Q: The target is a bacterial VOC domain-containing protein: MQIRHVIIKVDDQDKALAFYTSVLGFRKSQDRPGRVRWLTVASPRGPKGVELVLESNAHAPARASQKALYDAVFPAAILSTKDIAAEYQRLKGLGVKFRGKPKKMGSSTFVFFDDTCGNYIVLLQSEP

The starting nanobody, numbered sequentially rather than by an antibody scheme, is: EVQLVESGGGLVQAGGSLRLSCVASGITYSSPWMAWYRQPPGNERDWVATILGGSPEYADSVKGRFTVSRDNAKNTLYLQMNSLEPEDTATYYCWDVQRDIWGQGTLVTVSS

Predicted structure:
């Protein structure tokens, strides 16, 4: 078996698509309209064949679960970069809200940001 | 209000051992992401160890001598320090990474 699709709950799929593509730099991969919209994004930096599903939190259990995790500052995902200082400055310039500045922890540096879709995300750099 | 309180510091001779504890109070859930840092006299805080869930990582300077562990039922993070060296002298802090909260620190002094 392989990891192909990882689900992130979002409150508004159009807003999520705009954020994950125009702000984070992902590309839209699949978009199947309908009552249950199938919307995925992928990183141009890989890995190949892995996509994030931007899934609506329209169901009450999904909304309640997402809110509880958000309020408790549990990240919905950890996204890696090779240059966290550059990404932090770029994203901050685009209005992304961070929980403080990037913090070094051994060979890794990380920071939390708000994806505007009901989630906190960790931006992580592992040193080469 | 969430608070972290470190304990278990003190004076120990080189080659000795200490176990530090960090107790979290006022929490409704245990943070899966916790860390130990230390601040040597006159220096900045240095990373010592991290635990994410049950997966520990260590600074090279302490690897093999220090062990981080946790007891979620007691909301307590531990740092077992063995084979202590004078260079390990510092104030040791625990850090709740998710909440961005630090404890007040516990002083460890290692004498030769």
């Amino acid at each position: 078996m392989q990891i192909r699709h990882v689900i992130i709950k979002v409150d508004d799929q159009d807003k999520a698509l705009a954020f994950y593509t125009s702000v984070l730099g992902f590309r839209k991969s699949q978009d199947r309209p309908g009552r249950v919209r199938w919307l995925t994004v992928a990183s141009p930096r890989g890995p190949k064949g892995v996509e994030l599903v931007l899934e609506s939190n329209a169901h009450a259990p999904a909304r309640a679960s997402q809110k509880a995790l958000y309020d408790a500052v549990f990240p919905a995902a950890i996204l890696s970069t090779k240059d966290i200082a550059a990404e932090y400055q770029r994203l901050k310039g685009l209005g992304v809200k961070f929980r403080g500045k990037p913090k070094k922890m051994g060979s890794s540096t990380f920071v939390f940001f708000d994806d505007t879709c009901g989630n906190y995300i960790v931006l992580l750099q592992s040193e080469p | 209000e969430v608070q972290l309180v470190e304990s278990g510091g003190g004076l120990v001779q080189a080659g000795g051992s200490l176990r530090l504890s960090c107790v979290a109070s006022g929490i409704t859930y245990s943070s899966p992401w916790m860390a130990w840092y230390r601040q040597p006299p006159g220096n900045e805080r240095d990373w010592v160890a991290t635990i994410l869930g049950g997966s520990p990582e260590y600074a090279d300077s302490v690897k093999g001598r220090f062990t981080v562990s946790r007891d979620n039922a007691k909301n307590t993070l531990y740092l077992q320090m063995n084979s202590l060296e004078p260079e390990d002298t510092a104030t040791y802090y625990c850090w709740d990474v998710q909440r961005d909260i630090w404890g007040q620190g516990t002083l460890v002094t290692v004498s030769s």

A: All structures and outcomes here are computed, not measured, so real binding may differ.

Q: What does P32→K do in the nanobody's CDR1, where proline rests against target F74?

A: The variant is predicted to bind more weakly, with no reliable pose. A charged lysine is probably a poor partner for that aromatic ring.

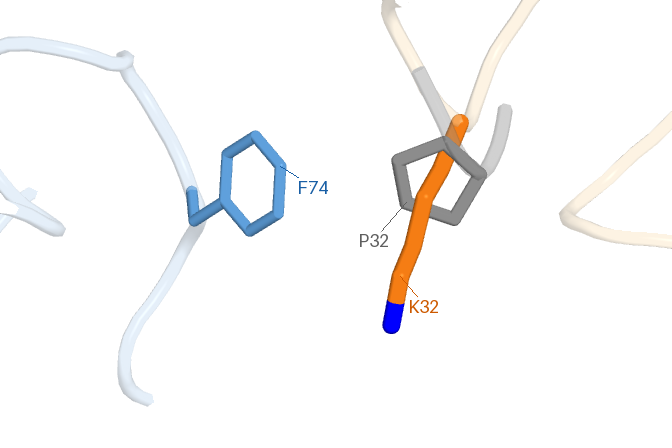
P32→K beside target F74, with the old side chain gray, the new one orange and the target blue. The close-ups each come from a single predicted structure, whose polar contacts are dashed; the text counts only contacts that most of the models share.

Q: What about W33→L + T50→I? W33 in CDR1 contacts target M105, F110, F112 and V122, while T50 in CDR2 meets M105.

A: Predicted affinity decreases, and the placement becomes uncertain. Leucine may be too small for that broad hydrophobic patch, though either mutation could be responsible.

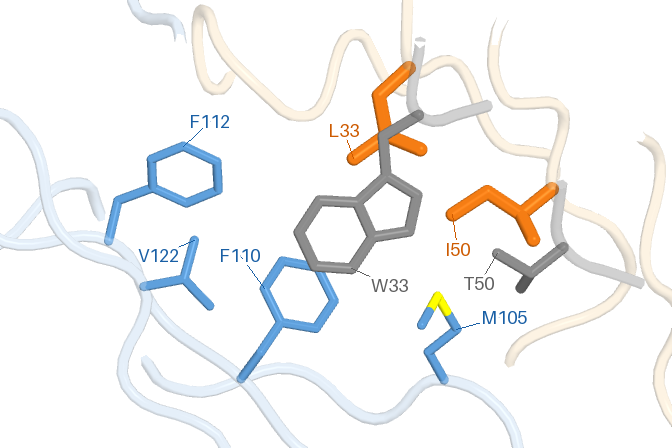
W33→L + T50→I with target M105, F110, F112 and V122.

Q: Y29 in CDR1 lies against target A72 and F74 and hydrogen-bonds to the A72 backbone. How does Y29→F fare?

A: The modelled interface deteriorates, leaving no dependable pose. Phenylalanine lacks only the hydroxyl, which suggests that the hydrogen bond helps seat this baseline.

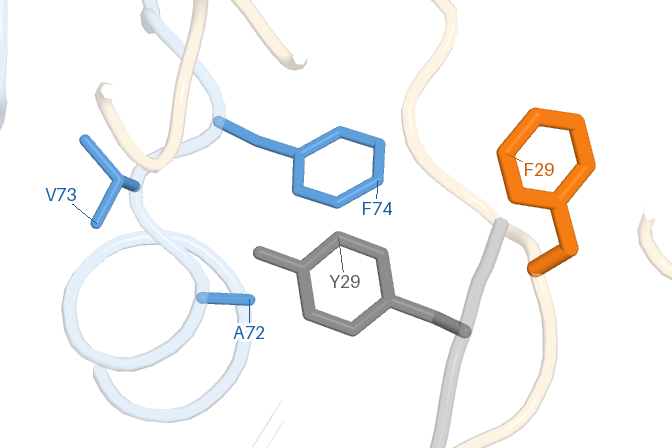
Y29→F, overlaid on the baseline's pose, with target A72, V73 and F74.

Q: And Y29→E + R99→Y? This replaces the same tyrosine and a CDR3 arginine that grazes the target's own R99.

A: This variant is predicted to bind more weakly and has no convincing placement. Losing the tyrosine's packing and hydrogen bond could explain it, but the mutation at 99 may contribute.

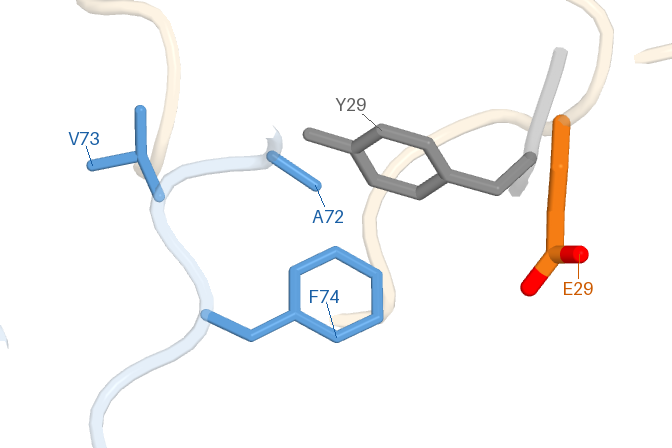
Y29→E with target A72, V73 and F74.

Q: S30 in CDR1 has no stable contact with the target. What happens with S30→D?

A: Predicted affinity decreases, and the pose is again uncertain. The contacts offer no explanation.

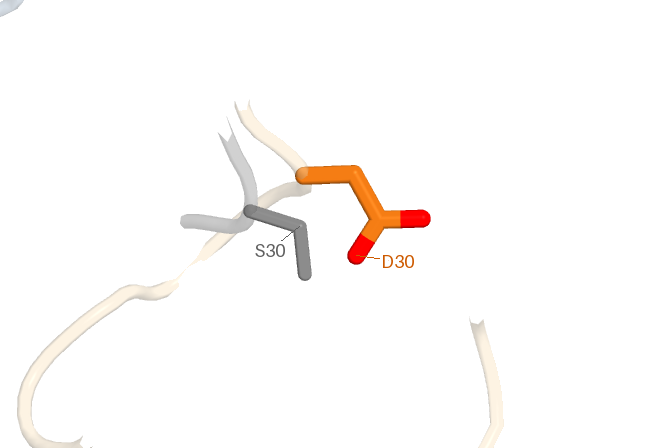
S30→D, with no target residue close enough to draw.

Q: What does P32→F do at the proline next to target F74?

A: The modelled interface improves, and this becomes the baseline. F32 still packs against F74, plausibly offering more nonpolar surface. Elsewhere, binder E57 gains a hydrogen bond to target S107, and binder V97 reaches target M105.

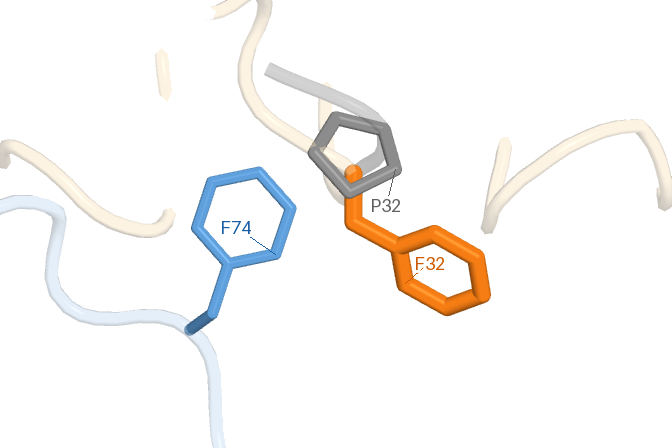
P32→F beside target F74.

Q: How about S31→T + T50→R? S31 in CDR1 makes no lasting contact, and T50 leans on target M105.

A: The pair is predicted to bind more weakly. T31 stays uninvolved and R50 contacts M105, but binder V97 loses its hold on that methionine. A long, charged side chain may fit poorly there, although its effect is not isolated.

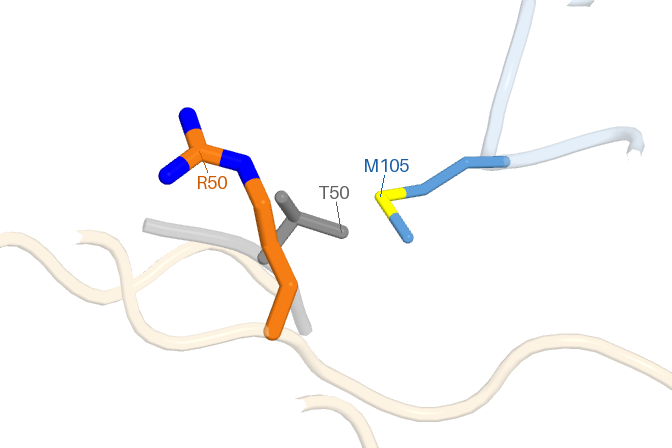
T50→R beside target M105.

Q: S30 now brushes target F74. What comes of S30→P?

A: Predicted affinity is essentially unchanged, so the baseline stays. Proline makes the same faint contact and appears to be tolerated in this loop.

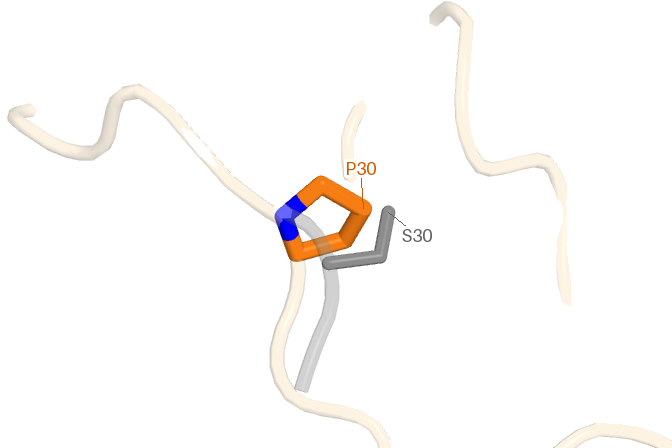
S30→P, with no target residue close enough to draw.

Q: And S30→P + R99→L, which also replaces the binder arginine grazing target R99?

A: Predicted affinity increases, and both mutations carry forward. P30 still brushes F74, while L99 lightly touches target A72, V73 and R99. Since proline alone made little difference, leucine probably drives the gain, perhaps by removing repulsion between the arginines.

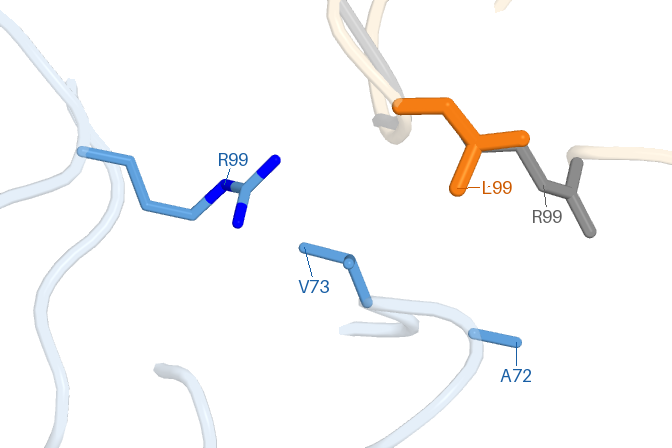
R99→L with target A72, V73 and R99.

Q: What does W33→F do, given the tryptophan's contacts with target M105, F110, F112 and V122?

A: The modelled interface deteriorates sharply. F33 keeps F110, F112 and V122 but loses M105, and new packing of binder Q98 on F112 does not compensate. The patch seems to need tryptophan's larger ring system.

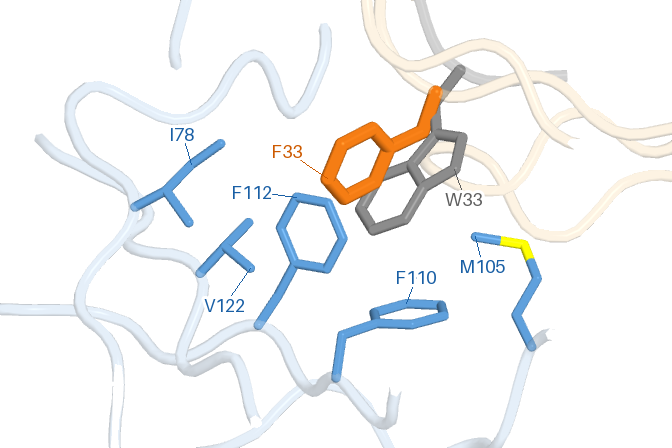
W33→F with target I78, M105, F110, F112 and V122.

Q: S55 in CDR2 has no consistent target contact. What about S55→F?

A: The modelled interface is about the same, and serine stays. Phenylalanine finds no steady partner either, so its bulk apparently adds nothing.

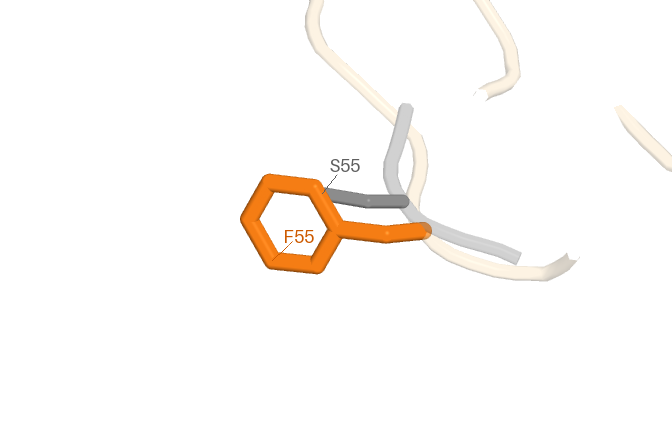
S55→F, with no target residue close enough to draw.

Q: What follows from F32→I + T50→A, whose old residues pack against target F74 and M105, respectively?

A: The variant is predicted to bind more tightly and becomes the baseline. I32 retains F74, while A50 only skims M105. Binder W33 gains target P75 and I78, and binder A35 now packs on M105 as W33 and V97 release it. A smaller residue at 50 may let the methionine settle differently, but neither mutation can be credited alone.

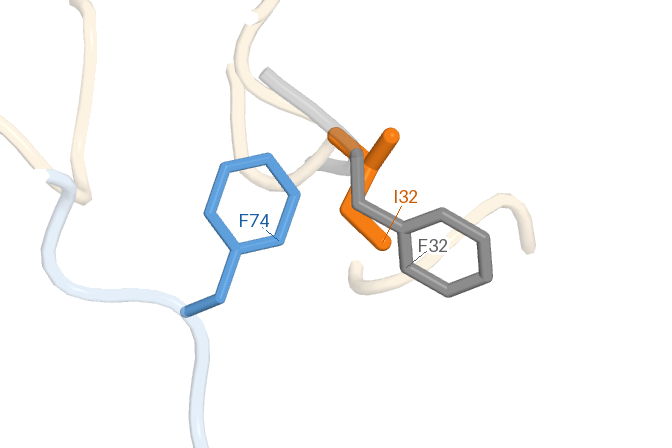
F32→I beside target F74.

Q: And A35→G + A50→G? A35 in CDR1 sits against target M105, which A50 just touches.

A: Predicted affinity decreases steeply. Both glycines make only faint contact with M105, and binder Y37 and W95 lose their packing on it, although binder V97 gains target F112. Removing the methyl groups probably leaves the methionine poorly enclosed and may loosen the backbone.

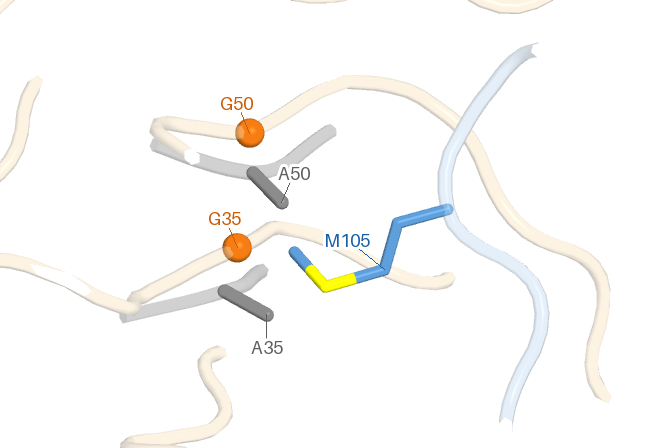
A35→G + A50→G around target M105.

Q: How does E57→L + L99→I fare? E57 in CDR2 skirts target M105, G106, S107 and S108, and L99 brushes target A72 and R99.

A: The modelled interface deteriorates. L57 keeps only a light touch on M105, and I99 only on R99. Glutamate may better suit that serine-containing turn, but the mutations' effects cannot be separated.

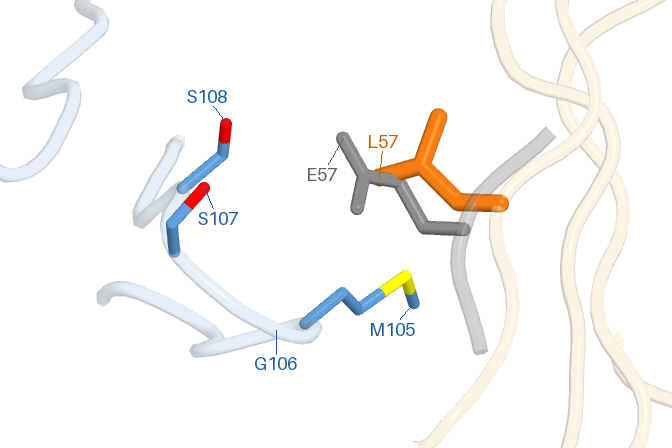
E57→L with target M105, G106, S107 and S108.

Q: Y58 in CDR2 makes glancing contact with target G106. What does Y58→I do?

A: Predicted affinity holds about level, and tyrosine stays. Isoleucine has no stable contact, suggesting that the original touch matters little.

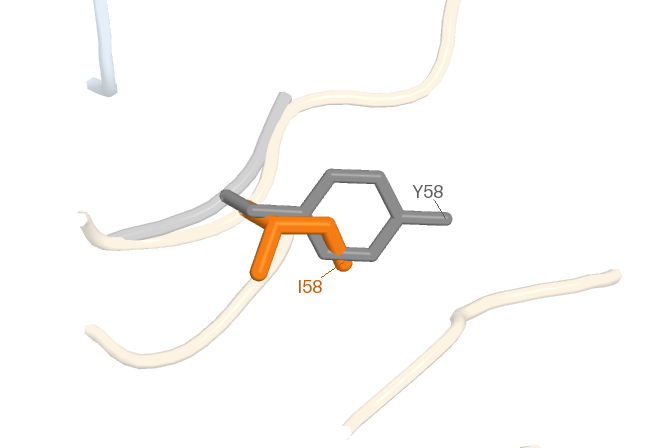
Y58→I, with no target residue close enough to draw.

Q: What about A50→N + V97→L? A50 skims target M105, and V97 in CDR3 rests on target F110.

A: This variant is predicted to bind much more weakly. Both new residues press on M105, and L97 keeps F110. Binder A35 and Y37 lose their packing on M105, with Y37 instead hydrogen-bonding to the target K104 backbone, and binder Y29 shifts from target F74 to A72. The larger side chains may crowd the methionine.

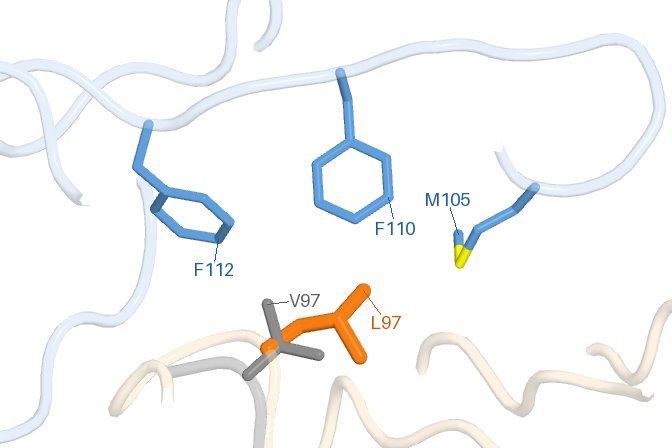
V97→L with target M105, F110 and F112.

Q: Which design is best overall?

A: The one carrying S30→P + P32→I + T50→A + R99→L, which is predicted to bind far more tightly than the start, with a confidently modelled interface: EVQLVESGGGLVQAGGSLRLSCVASGITYPSIWMAWYRQPPGNERDWVAAILGGSPEYADSVKGRFTVSRDNAKNTLYLQMNSLEPEDTATYYCWDVQLDIWGQGTLVTVSS

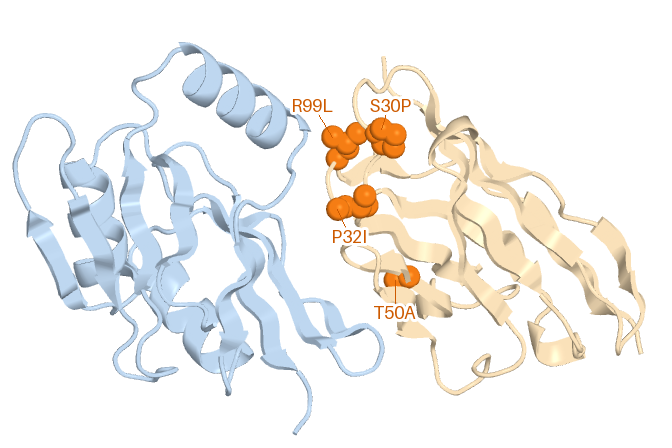
The final complex, with the target pale blue, the binder pale orange and the side chains that differ from the start as orange spheres.

Q: What does this target want from a binder?

A: The predictions favor a closely fitted, largely hydrophobic face. Binder W33 supplies a broad aromatic surface for target P75, I78, F110, F112 and V122. Target F74 takes binder Y29 and a nonpolar residue at 32, such as isoleucine or phenylalanine.

Target M105 is enclosed by binder A35, Y37, W47, L52 and W95, with a small alanine nearby at 50. Binder V97 and L52 cover target F110. Binder Q98 adds hydrogen bonds to the backbone of target A72 and V73, and leucine appears preferable to arginine at binder position 99.

The predictions argue against shrinking W33, replacing Y29, or placing lysine at 32 or aspartate at 30. Paired mutations also caution against either hollowing out or crowding the space around M105. The swaps at binder positions 55 and 58 bring no predicted benefit.